# Side-chain substitutions in an antibody Fv directed at an Hpt domain

An arginine projects from a helix near the C-terminus of the target, an Hpt domain-containing protein from Ideonella, into a ring of acidic and aromatic antibody side chains. All structures and binding outcomes described here were computed, not measured.

Target: MRTEALAVLRSLDPAGGSMFVLRVLKTYLGSLDRYLPEILAARGRGDAAALRMVVHSLKSSSLQIGAEPFGQLCAEIERELVALGLDSPGMDQRLATLAVDAQGVRRRVEWTLAEEAAR

Starting Fv: VH: QVQLLESGGKLVKPGGSLRLSCAASGFTFSDYEMIWIRQAPGKGLEWISYIDKKGIVKIYADSLMGRFTISRDNAKNSLYLQMNSLRTEDTAVYYCAREDKDLSSGFVTFIGLAHWGQGTLVTVSS VL: DIVMTQSPLSLPVTPGEPASISCRSSQSYVGFSGHSFLEWYLQKPGQSPQLLIYLTSKRASGVPDRFSGSGSGTDFTLKISRVEAEDAGVYYCMQIDEYPDTFGGGTKVEIK

The two are predicted to dock like this:
């Protein structure tokens, strides 16, 4: 994840502090909590459209906070779902990788929140 | 007091199976991610598996080669490790540990593994 | 997987003298906060490991201030400013930058 993205978010704070960054990062953690279970549920239902929507949303929000390797993984999975649907070769393994990588991003966002709050 | 107590370690033959348990008390078990670590006799620590609060995300060290399964029962405050196709190199003391959290900032942040069980010995031998 | 290499493997130390333990990662992983998530643990003889340092440089609760951690990129150091007899044991670094988390091989600190 790139420190330049956090600097951009800080620059958008109307008061020049950390409140906007904190709100964006908290919202991102909430998204992970909502969307990761939905990935498993949508896959279990065979709902490719729901899965595409969740992965698209994670891509966008991950890139906004500078989580670029994870955002790129989401972008790859989104393209595969658009092109091949749920029958894309290795899709279950791709979604398992996404869930693992999301936990790594969660750790970093949690620490970034604590660090930003201490500024 | 936070307490973690592993059990189920015993002597098993190669190719056998064994299930380890970790009983948790003194904290709200369902609020914490849990880890298994092992240590072969006279050797270093090896991180082997992770499970999230709801038991949805499970992660394993590559060295396990798909032979182990982590699980939890939040109603029973218990963590489990199912070990299959056991090998002599799986001989170790197995620890459970809790991912500890710092709440002092008003946010939940991970601060490492500050609470470990005492370990349970698994011996895999002919 | 990230491989963590510790040195030295064994470190005999006279009480009251400083000690330094090195940990090197096989790859540099710098997250969006600019911090590497490296931890240090001490395992005293016959005991379970105990957390000393998290986030490369922060002391865990109850850890004396003679312990300090530092480092960036691939190179990390644990320092004990004045070693005491109770500091004997095996020290492990652990990276948590990328799953699966991985321990270093350990450094045995012996008091002469």
């Amino acid at each position: 994840m790139r420190t330049e993205a956090l600097a951009v978010l800080r620059s958008l704070d109307p008061a020049g502090g950390s409140m906007f960054v904190l709100r964006v990062l908290k919202t991102y953690l909430g998204s992970l909590d909502r969307y990761l279970p939905e990935i498993l549920a949508a896959r279990g239902r065979g709902d490719a459209a729901a899965l595409r929507m969740v992965v698209h949303s994670l891509k966008s929000s991950s890139l906004q906070i500078g989580a670029e390797p994870f955002g790129q993984l989401c972008a790859e999975i989104e393209r595969e779902l658009v092109a091949l649907g749920l029958d894309s070769p290795g899709m279950d393994q791709r979604l398992a990788t996404l869930a693992v990588d999301a936990q790594g991003v969660r750790r970093r966002v949690e620490w970034t929140l604590a660090e930003e709050a201490a500024r | 007091q936070v307490q973690l107590l592993e059990s189920g370690g015993k002597l098993v033959k190669p190719g056998g199976s064994l299930r380890l348990s970790c009983a948790a008390s003194g904290f709200t078990f369902s609020d914490y991610e849990m880890i298994w670590i092992r240590q072969a006799p006279g050797k270093g620590l090896e991180w082997i598996s992770y499970i999230d609060k709801k038991g949805i995300v499970k992660i394993y060290a590559d060295s396990l080669m798909g032979r182990f399964t982590i699980s939890r029962d939040n109603a029973k405050n218990s963590l489990y490790l199912q070990m299959n196709s056991l090998r002599t190199e799986d001989t170790a003391v197995y620890y459970c540990a809790r991912e500890d959290k710092d709440l002092s900032s008003g946010f939940v942040t991970f601060i490492g593994l500050a609470h470990w069980g005492q370990g349970t010995l698994v011996t895999v031998s002919s | 997987d990230i491989v963590m290499t510790q040195s030295p493997l064994s470190l005999p130390v006279t009480p009251g003298e400083p000690a330094s333990i090195s940990c090197r990662s096989s790859q540099s992983y710098v997250g969006f906060s600019g911090h590497s998530f490296l931890e240090w643990y001490l395992q005293k003889p016959g005991q379970s490991p105990q957390l000393l340092i998290y986030l490369t440089s922060k002391r865990a609760s109850g850890v004396p201030d003679r312990f300090s951690g530092s480092g960036s990129g691939t190179d990390f150091t644990l320092k004990i400013s004045r070693v005491e007899a109770e500091d004997a044991g095996v020290y492990y670094c652990m990276q948590i930058d990328e799953y699966p988390d991985t321990f270093g091989g350990g450094t045995k600190v012996e008091i002469k």

That arginine, R107, formed salt bridges with heavy-chain E99 and light-chain D101. Numbering is sequential along each chain rather than by an antibody scheme, and residues without a chain label belong to the target. Each variant was compared with its parent, the best design up to that point.

## 1. Heavy-chain V57→G / light-chain Y54→E

Heavy-chain V57, in CDR-H2, rested against A99 and Q103, while framework light-chain Y54 made no consistent contact. Predicted binding was far weaker, and no reliable complex emerged. Glycine may have cost both packing and loop rigidity, though the added charge could also have been responsible.

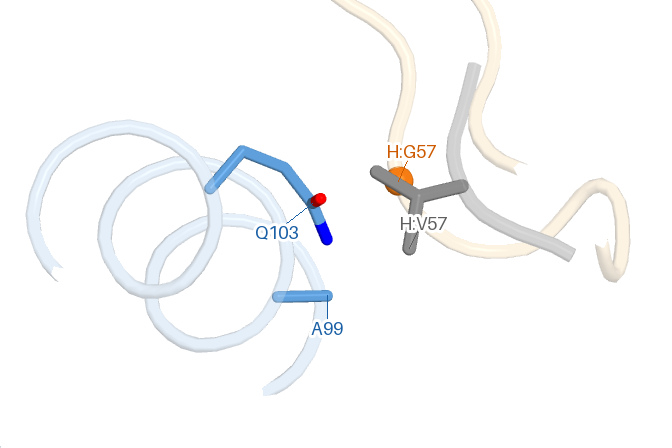
Heavy-chain V57→G beside A99 and Q103, with the old side chain in gray, the new in orange and target residues in blue. Dashes in these pictures mark polar contacts in a single prediction; only those that persist from model to model count as bonds in the text.

## 2. Light-chain Y99→L/D101→S

In CDR-L3, light-chain Y99 lay across Q103, G104 and R107 and hydrogen-bonded to the arginine, which light-chain D101 paired with. The variant ranked far worse and could not be placed with confidence. Removing a hydroxyl and a carboxylate together probably left R107 poorly compensated.

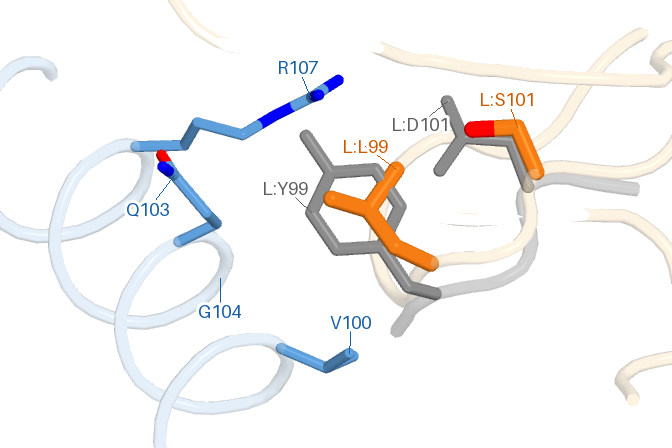
Light-chain Y99→L/D101→S near Q103, G104 and R107.

## 3. Heavy-chain I56→V/V108→R / light-chain H35→Y/F37→D

Heavy-chain I56 touched P37 and L40, and heavy-chain V108 grazed E110. In CDR-L1, light-chain H35 hydrogen-bonded to R108 and E115, and light-chain F37 contacted R107, R108 and W111. The predicted effect was strongly negative, with no dependable pose. Burying aspartate in place of an aromatic ring was one plausible cause.

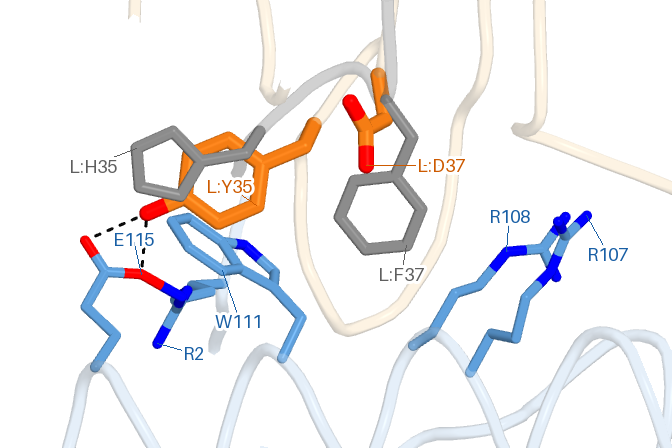
Light-chain H35→Y/F37→D with R107, R108, W111 and E115.

## 4. Heavy-chain I56→L/V108→E / light-chain F32→I/I96→A

Heavy-chain I56 and V108 bordered P37/L40 and E110, respectively. Light-chain F32 spread over M1, R2, R108, V109 and T112, and light-chain I96 met R107 through packing and a backbone hydrogen bond. This combination was expected to enhance affinity greatly and became the parent.

Light-chain I32 settled against M1, L6 and T112, and light-chain A96 kept the backbone bond. Heavy-chain L56 made only light contact, while heavy-chain E108 gained a backbone hydrogen bond to E110 despite their like charges. Smaller light-chain residues may have allowed a better fit, but no substitution was tested alone.

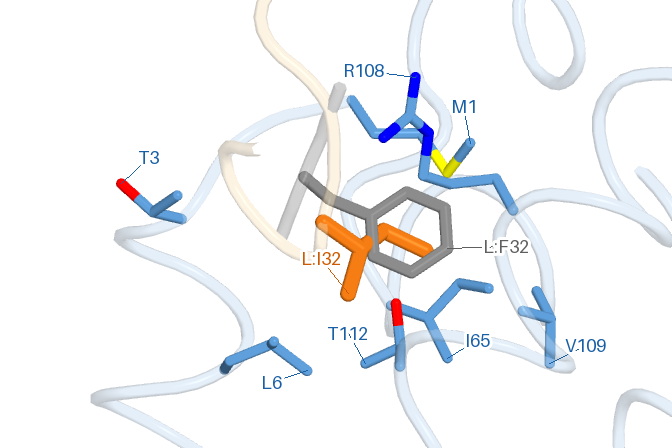
Light-chain F32→I among M1, L6, R108 and T112.

## 5. Heavy-chain E99→R / light-chain I32→F/F37→Y/L38→V

Heavy-chain E99 paired with R107. Light-chain I32 touched M1, L6 and T112, light-chain F37 touched R107, R108 and W111, and light-chain L38 had no regular partner. The result ranked far below the parent, its binding mode unresolved. Charge reversal beside R107 probably turned attraction into repulsion.

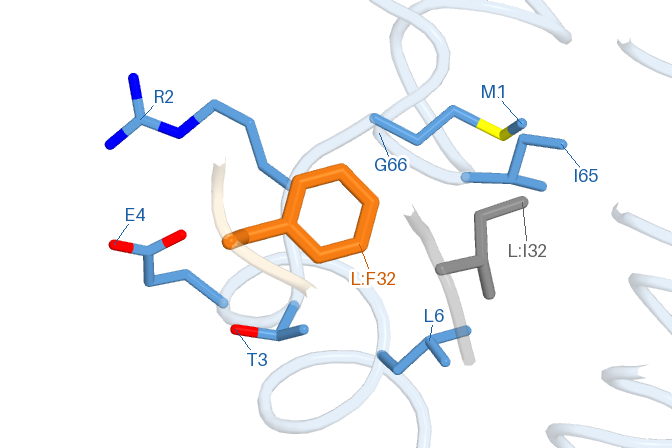
Light-chain I32→F, overlaid on the parent's pose, near M1, L6 and I65.

## 6. Heavy-chain L56→I/F110→Y

Heavy-chain L56 brushed P37 and L40, while heavy-chain F110, in CDR-H3, leaned on R107 and made a backbone hydrogen bond to W111. Predicted binding weakened. The isoleucine contacted L40, and the tyrosine stayed on R107 without the W111 bond. Its hydroxyl may have been awkward to accommodate, although the reversion could also have mattered.

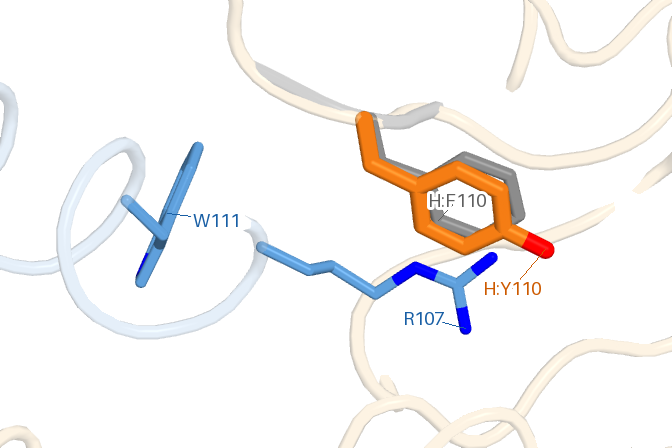
Heavy-chain F110→Y beside R107 and W111.

## 7. Heavy-chain F107→Y / light-chain H35→Y/F37→D/L55→Y

Heavy-chain F107 covered K26, L113 and A114. Light-chain H35 bonded to R108 and E115, and light-chain F37 and L55 both contacted W111. A large reduction in affinity was predicted, and the complex was poorly defined. The CDR-L1 pair shared with variant 3 again came under suspicion, perhaps for disrupting the packing around W111.

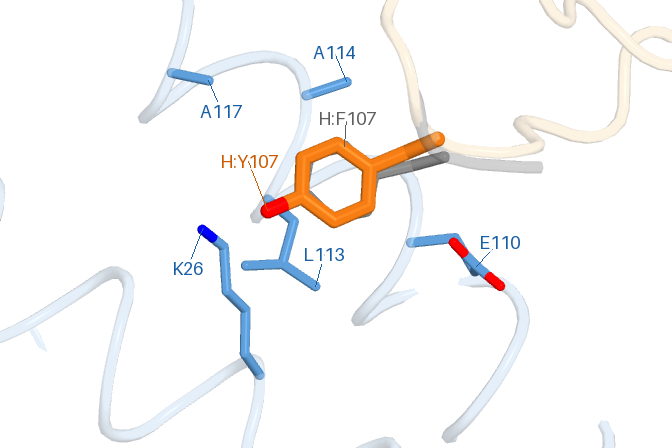
Heavy-chain F107→Y, overlaid on the parent's pose, near K26, L113 and A114.

## 8. Light-chain S33→K/Y99→S

Light-chain S33 skimmed R108, T112 and E115, whereas light-chain Y99 engaged Q103, G104 and R107. The ranking fell sharply, and no trustworthy pose remained. Serine was presumably too short to replace the ring, and lysine may have been repelled by R108.

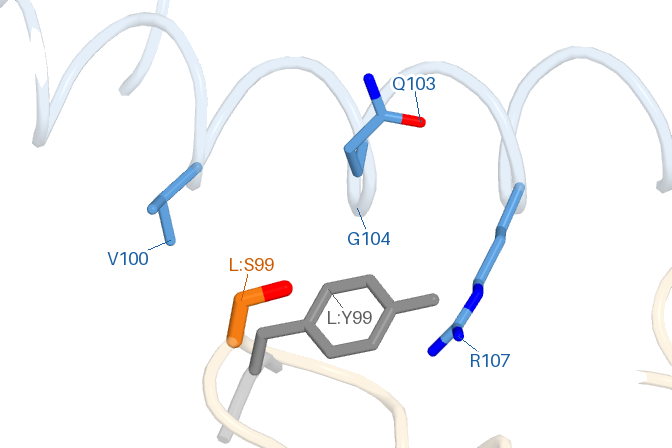
Light-chain Y99→S facing Q103, G104 and R107.

## 9. Heavy-chain I59→V / light-chain H35→K

Heavy-chain I59 sat on V100, and light-chain H35 hydrogen-bonded to R108 and E115. Predicted binding was stronger, and both substitutions were carried forward. The valine retained V100, and the lysine kept the backbone bond to R108 but not the bond to E115. Heavy-chain V57 now reached V100, light-chain V30 reached P69, and light-chain I32 reached I65, suggesting that the benefit came from neighbouring residues seating more closely.

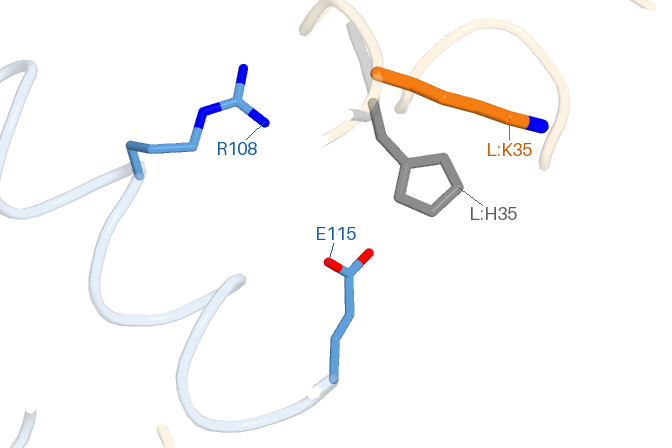
Light-chain H35→K near R108 and E115.

## 10. Heavy-chain F107→Y / light-chain S36→T

Heavy-chain F107 lay on K26, L113 and A114, and light-chain S36 just reached R108. The variant ranked worse. Tyrosine kept the same partners, threonine made no persistent contact, and light-chain K35 gained a salt bridge to E115. However, light-chain I32 lost its backbone hydrogen bond to G66, so a small displacement of CDR-L1 may have outweighed that gain.

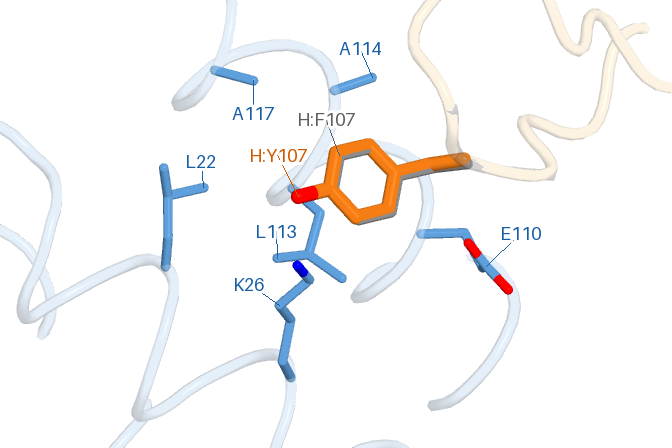
Heavy-chain F107→Y against K26, L113 and A114.

## 11. Heavy-chain S105→V / light-chain Y29→F/S36→E/Y99→L

Heavy-chain S105 touched A114, and light-chain S36 bordered R108. Light-chain Y29 and Y99 hydrogen-bonded to R108 and R107, respectively. Predicted binding dropped steeply. The pose shifted: the valine stayed on A114, but light-chain F29 and E36 had no stable contacts, and light-chain L99 touched V100 and Q103 without reaching R107. Losing both tyrosine hydroxyls probably loosened the hold on the arginines.

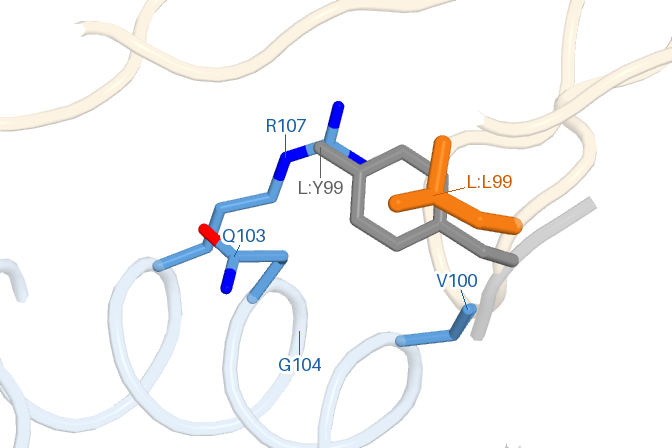
Light-chain Y99→L with V100, Q103, G104 and R107.

## 12. Heavy-chain D52→S / light-chain Y29→S/I32→Y/Y99→P

Heavy-chain D52 grazed Q103, light-chain Y29 and Y99 held the arginines, and light-chain I32 nestled among I65, A67, R108 and T112. The predicted effect was severely negative, leaving the orientation uncertain. Removal of the same tyrosines was a likely cause, possibly compounded by crowding at light-chain 32 and proline strain in CDR-L3.

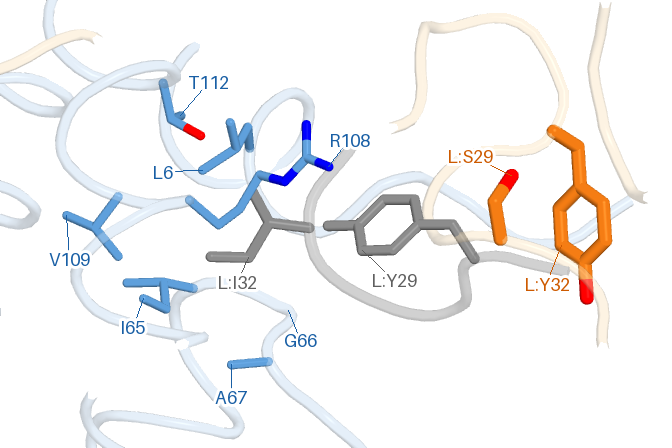
Light-chain Y29→S/I32→Y, overlaid on the parent's pose, near I65, A67, R108 and T112.

## 13. Heavy-chain E99→Y / light-chain L55→G

Heavy-chain E99 formed a salt bridge with R107, and light-chain L55, in CDR-L2, abutted W111. The pair was expected to reduce affinity. Both replacements made only marginal contact, and heavy-chain F110 lost its bond to W111. Heavy-chain E33 took over the salt bridge, which may have limited the damage.

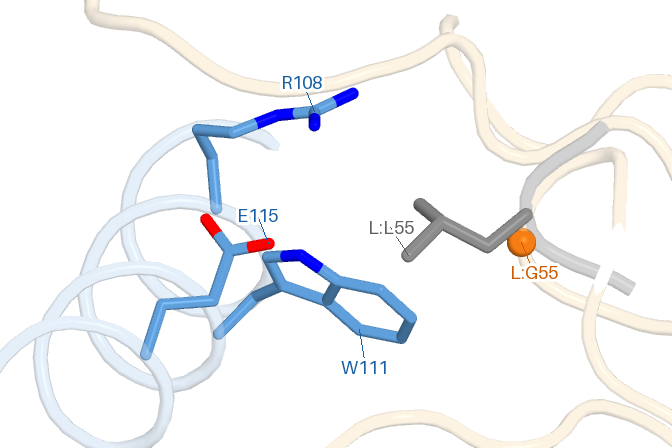
Light-chain L55→G near R108, W111 and E115.

## 14. Light-chain S33→P/D101→E

Light-chain S33 lightly touched E4, L6, R108 and T112, while light-chain D101 paired with R107. Predicted binding was essentially unchanged, and the parent was retained. Glutamate preserved the salt bridge, and proline packed against R108 and W111. Light-chain I32 exchanged I65 and G66 for M1 and R2, so gains and losses apparently balanced.

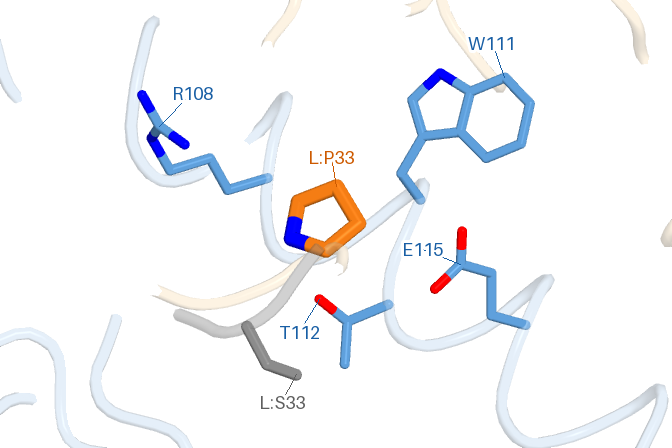
Light-chain S33→P, with the parent overlaid on the new pose, near R108, W111 and T112.

## 15. Heavy-chain S105→L/F107→T

Heavy-chain S105 and F107 both touched A114, and the ring also spanned K26 and L113. This variant ranked below its parent. Leucine scarcely met A114 and threonine retained only L113, probably being too small to cover the patch. Light-chain contacts with I65, G66 and P69 also disappeared.

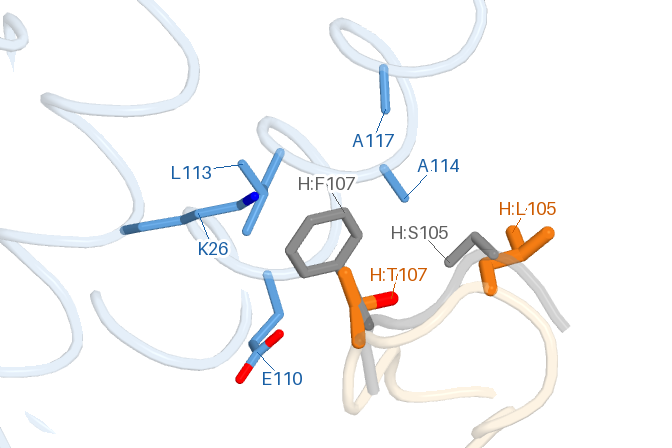
Heavy-chain S105→L/F107→T near K26, L113 and A114.

## 16. Heavy-chain V59→I/F107→R/F110→Y / light-chain I32→F

Heavy-chain V59 contacted V100, heavy-chain F107 the L113 patch, and heavy-chain F110 both R107 and W111. Light-chain I32 adjoined I65, G66 and A67. Much weaker binding was predicted.

Heavy-chain I59 and Y110 preserved their predecessors' contacts. The new heavy-chain arginine paired with E110 but lost K26 and A114, while light-chain F32 gave up I65 and G66 and touched M1 and V105. The salt bridge apparently could not offset poorer packing.

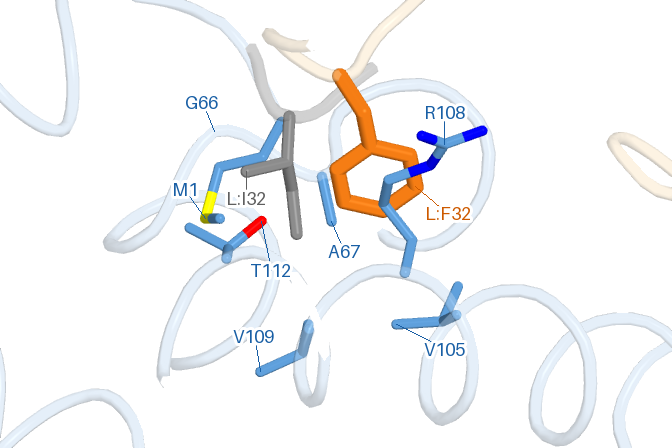
Light-chain I32→F near M1, G66, A67, V105 and R108.

## What the predictions favor at this site

Variant 9 was the best design overall and ranked far better than the start, with a confidently modelled interface. It carried heavy-chain I56→L/I59→V/V108→E and light-chain F32→I/H35→K/I96→A.

Final Fv: VH: QVQLLESGGKLVKPGGSLRLSCAASGFTFSDYEMIWIRQAPGKGLEWISYIDKKGLVKVYADSLMGRFTISRDNAKNSLYLQMNSLRTEDTAVYYCAREDKDLSSGFETFIGLAHWGQGTLVTVSS VL: DIVMTQSPLSLPVTPGEPASISCRSSQSYVGISGKSFLEWYLQKPGQSPQLLIYLTSKRASGVPDRFSGSGSGTDFTLKISRVEAEDAGVYYCMQADEYPDTFGGGTKVEIK

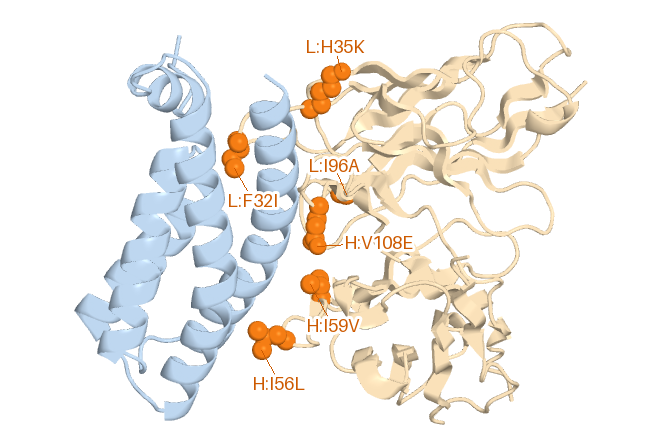
The final complex, with the target in pale blue, the binder in pale orange and side chains that differ from the start as orange spheres.

Because substitutions always came in groups, individual preferences remained inferences. The predictions favored surrounding R107 with acids at heavy-chain 99 and light-chain 101, where glutamate appeared tolerable, and with the rings of heavy-chain F110 and light-chain F37 and Y99. Every variant lacking that tyrosine ranked far worse. R108 was served by light-chain Y29 and D97, and W111 by the nonpolar surfaces of light-chain F37 and L55.

Toward the edges, the better designs had phenylalanine at heavy-chain 107 over L113, valines at heavy-chain 57 and 59 against V100, and isoleucine rather than an aromatic at light-chain 32. The predictions argued against placing positive charge beside R107, stripping side chains from around W111, or trading close packing for a peripheral salt bridge.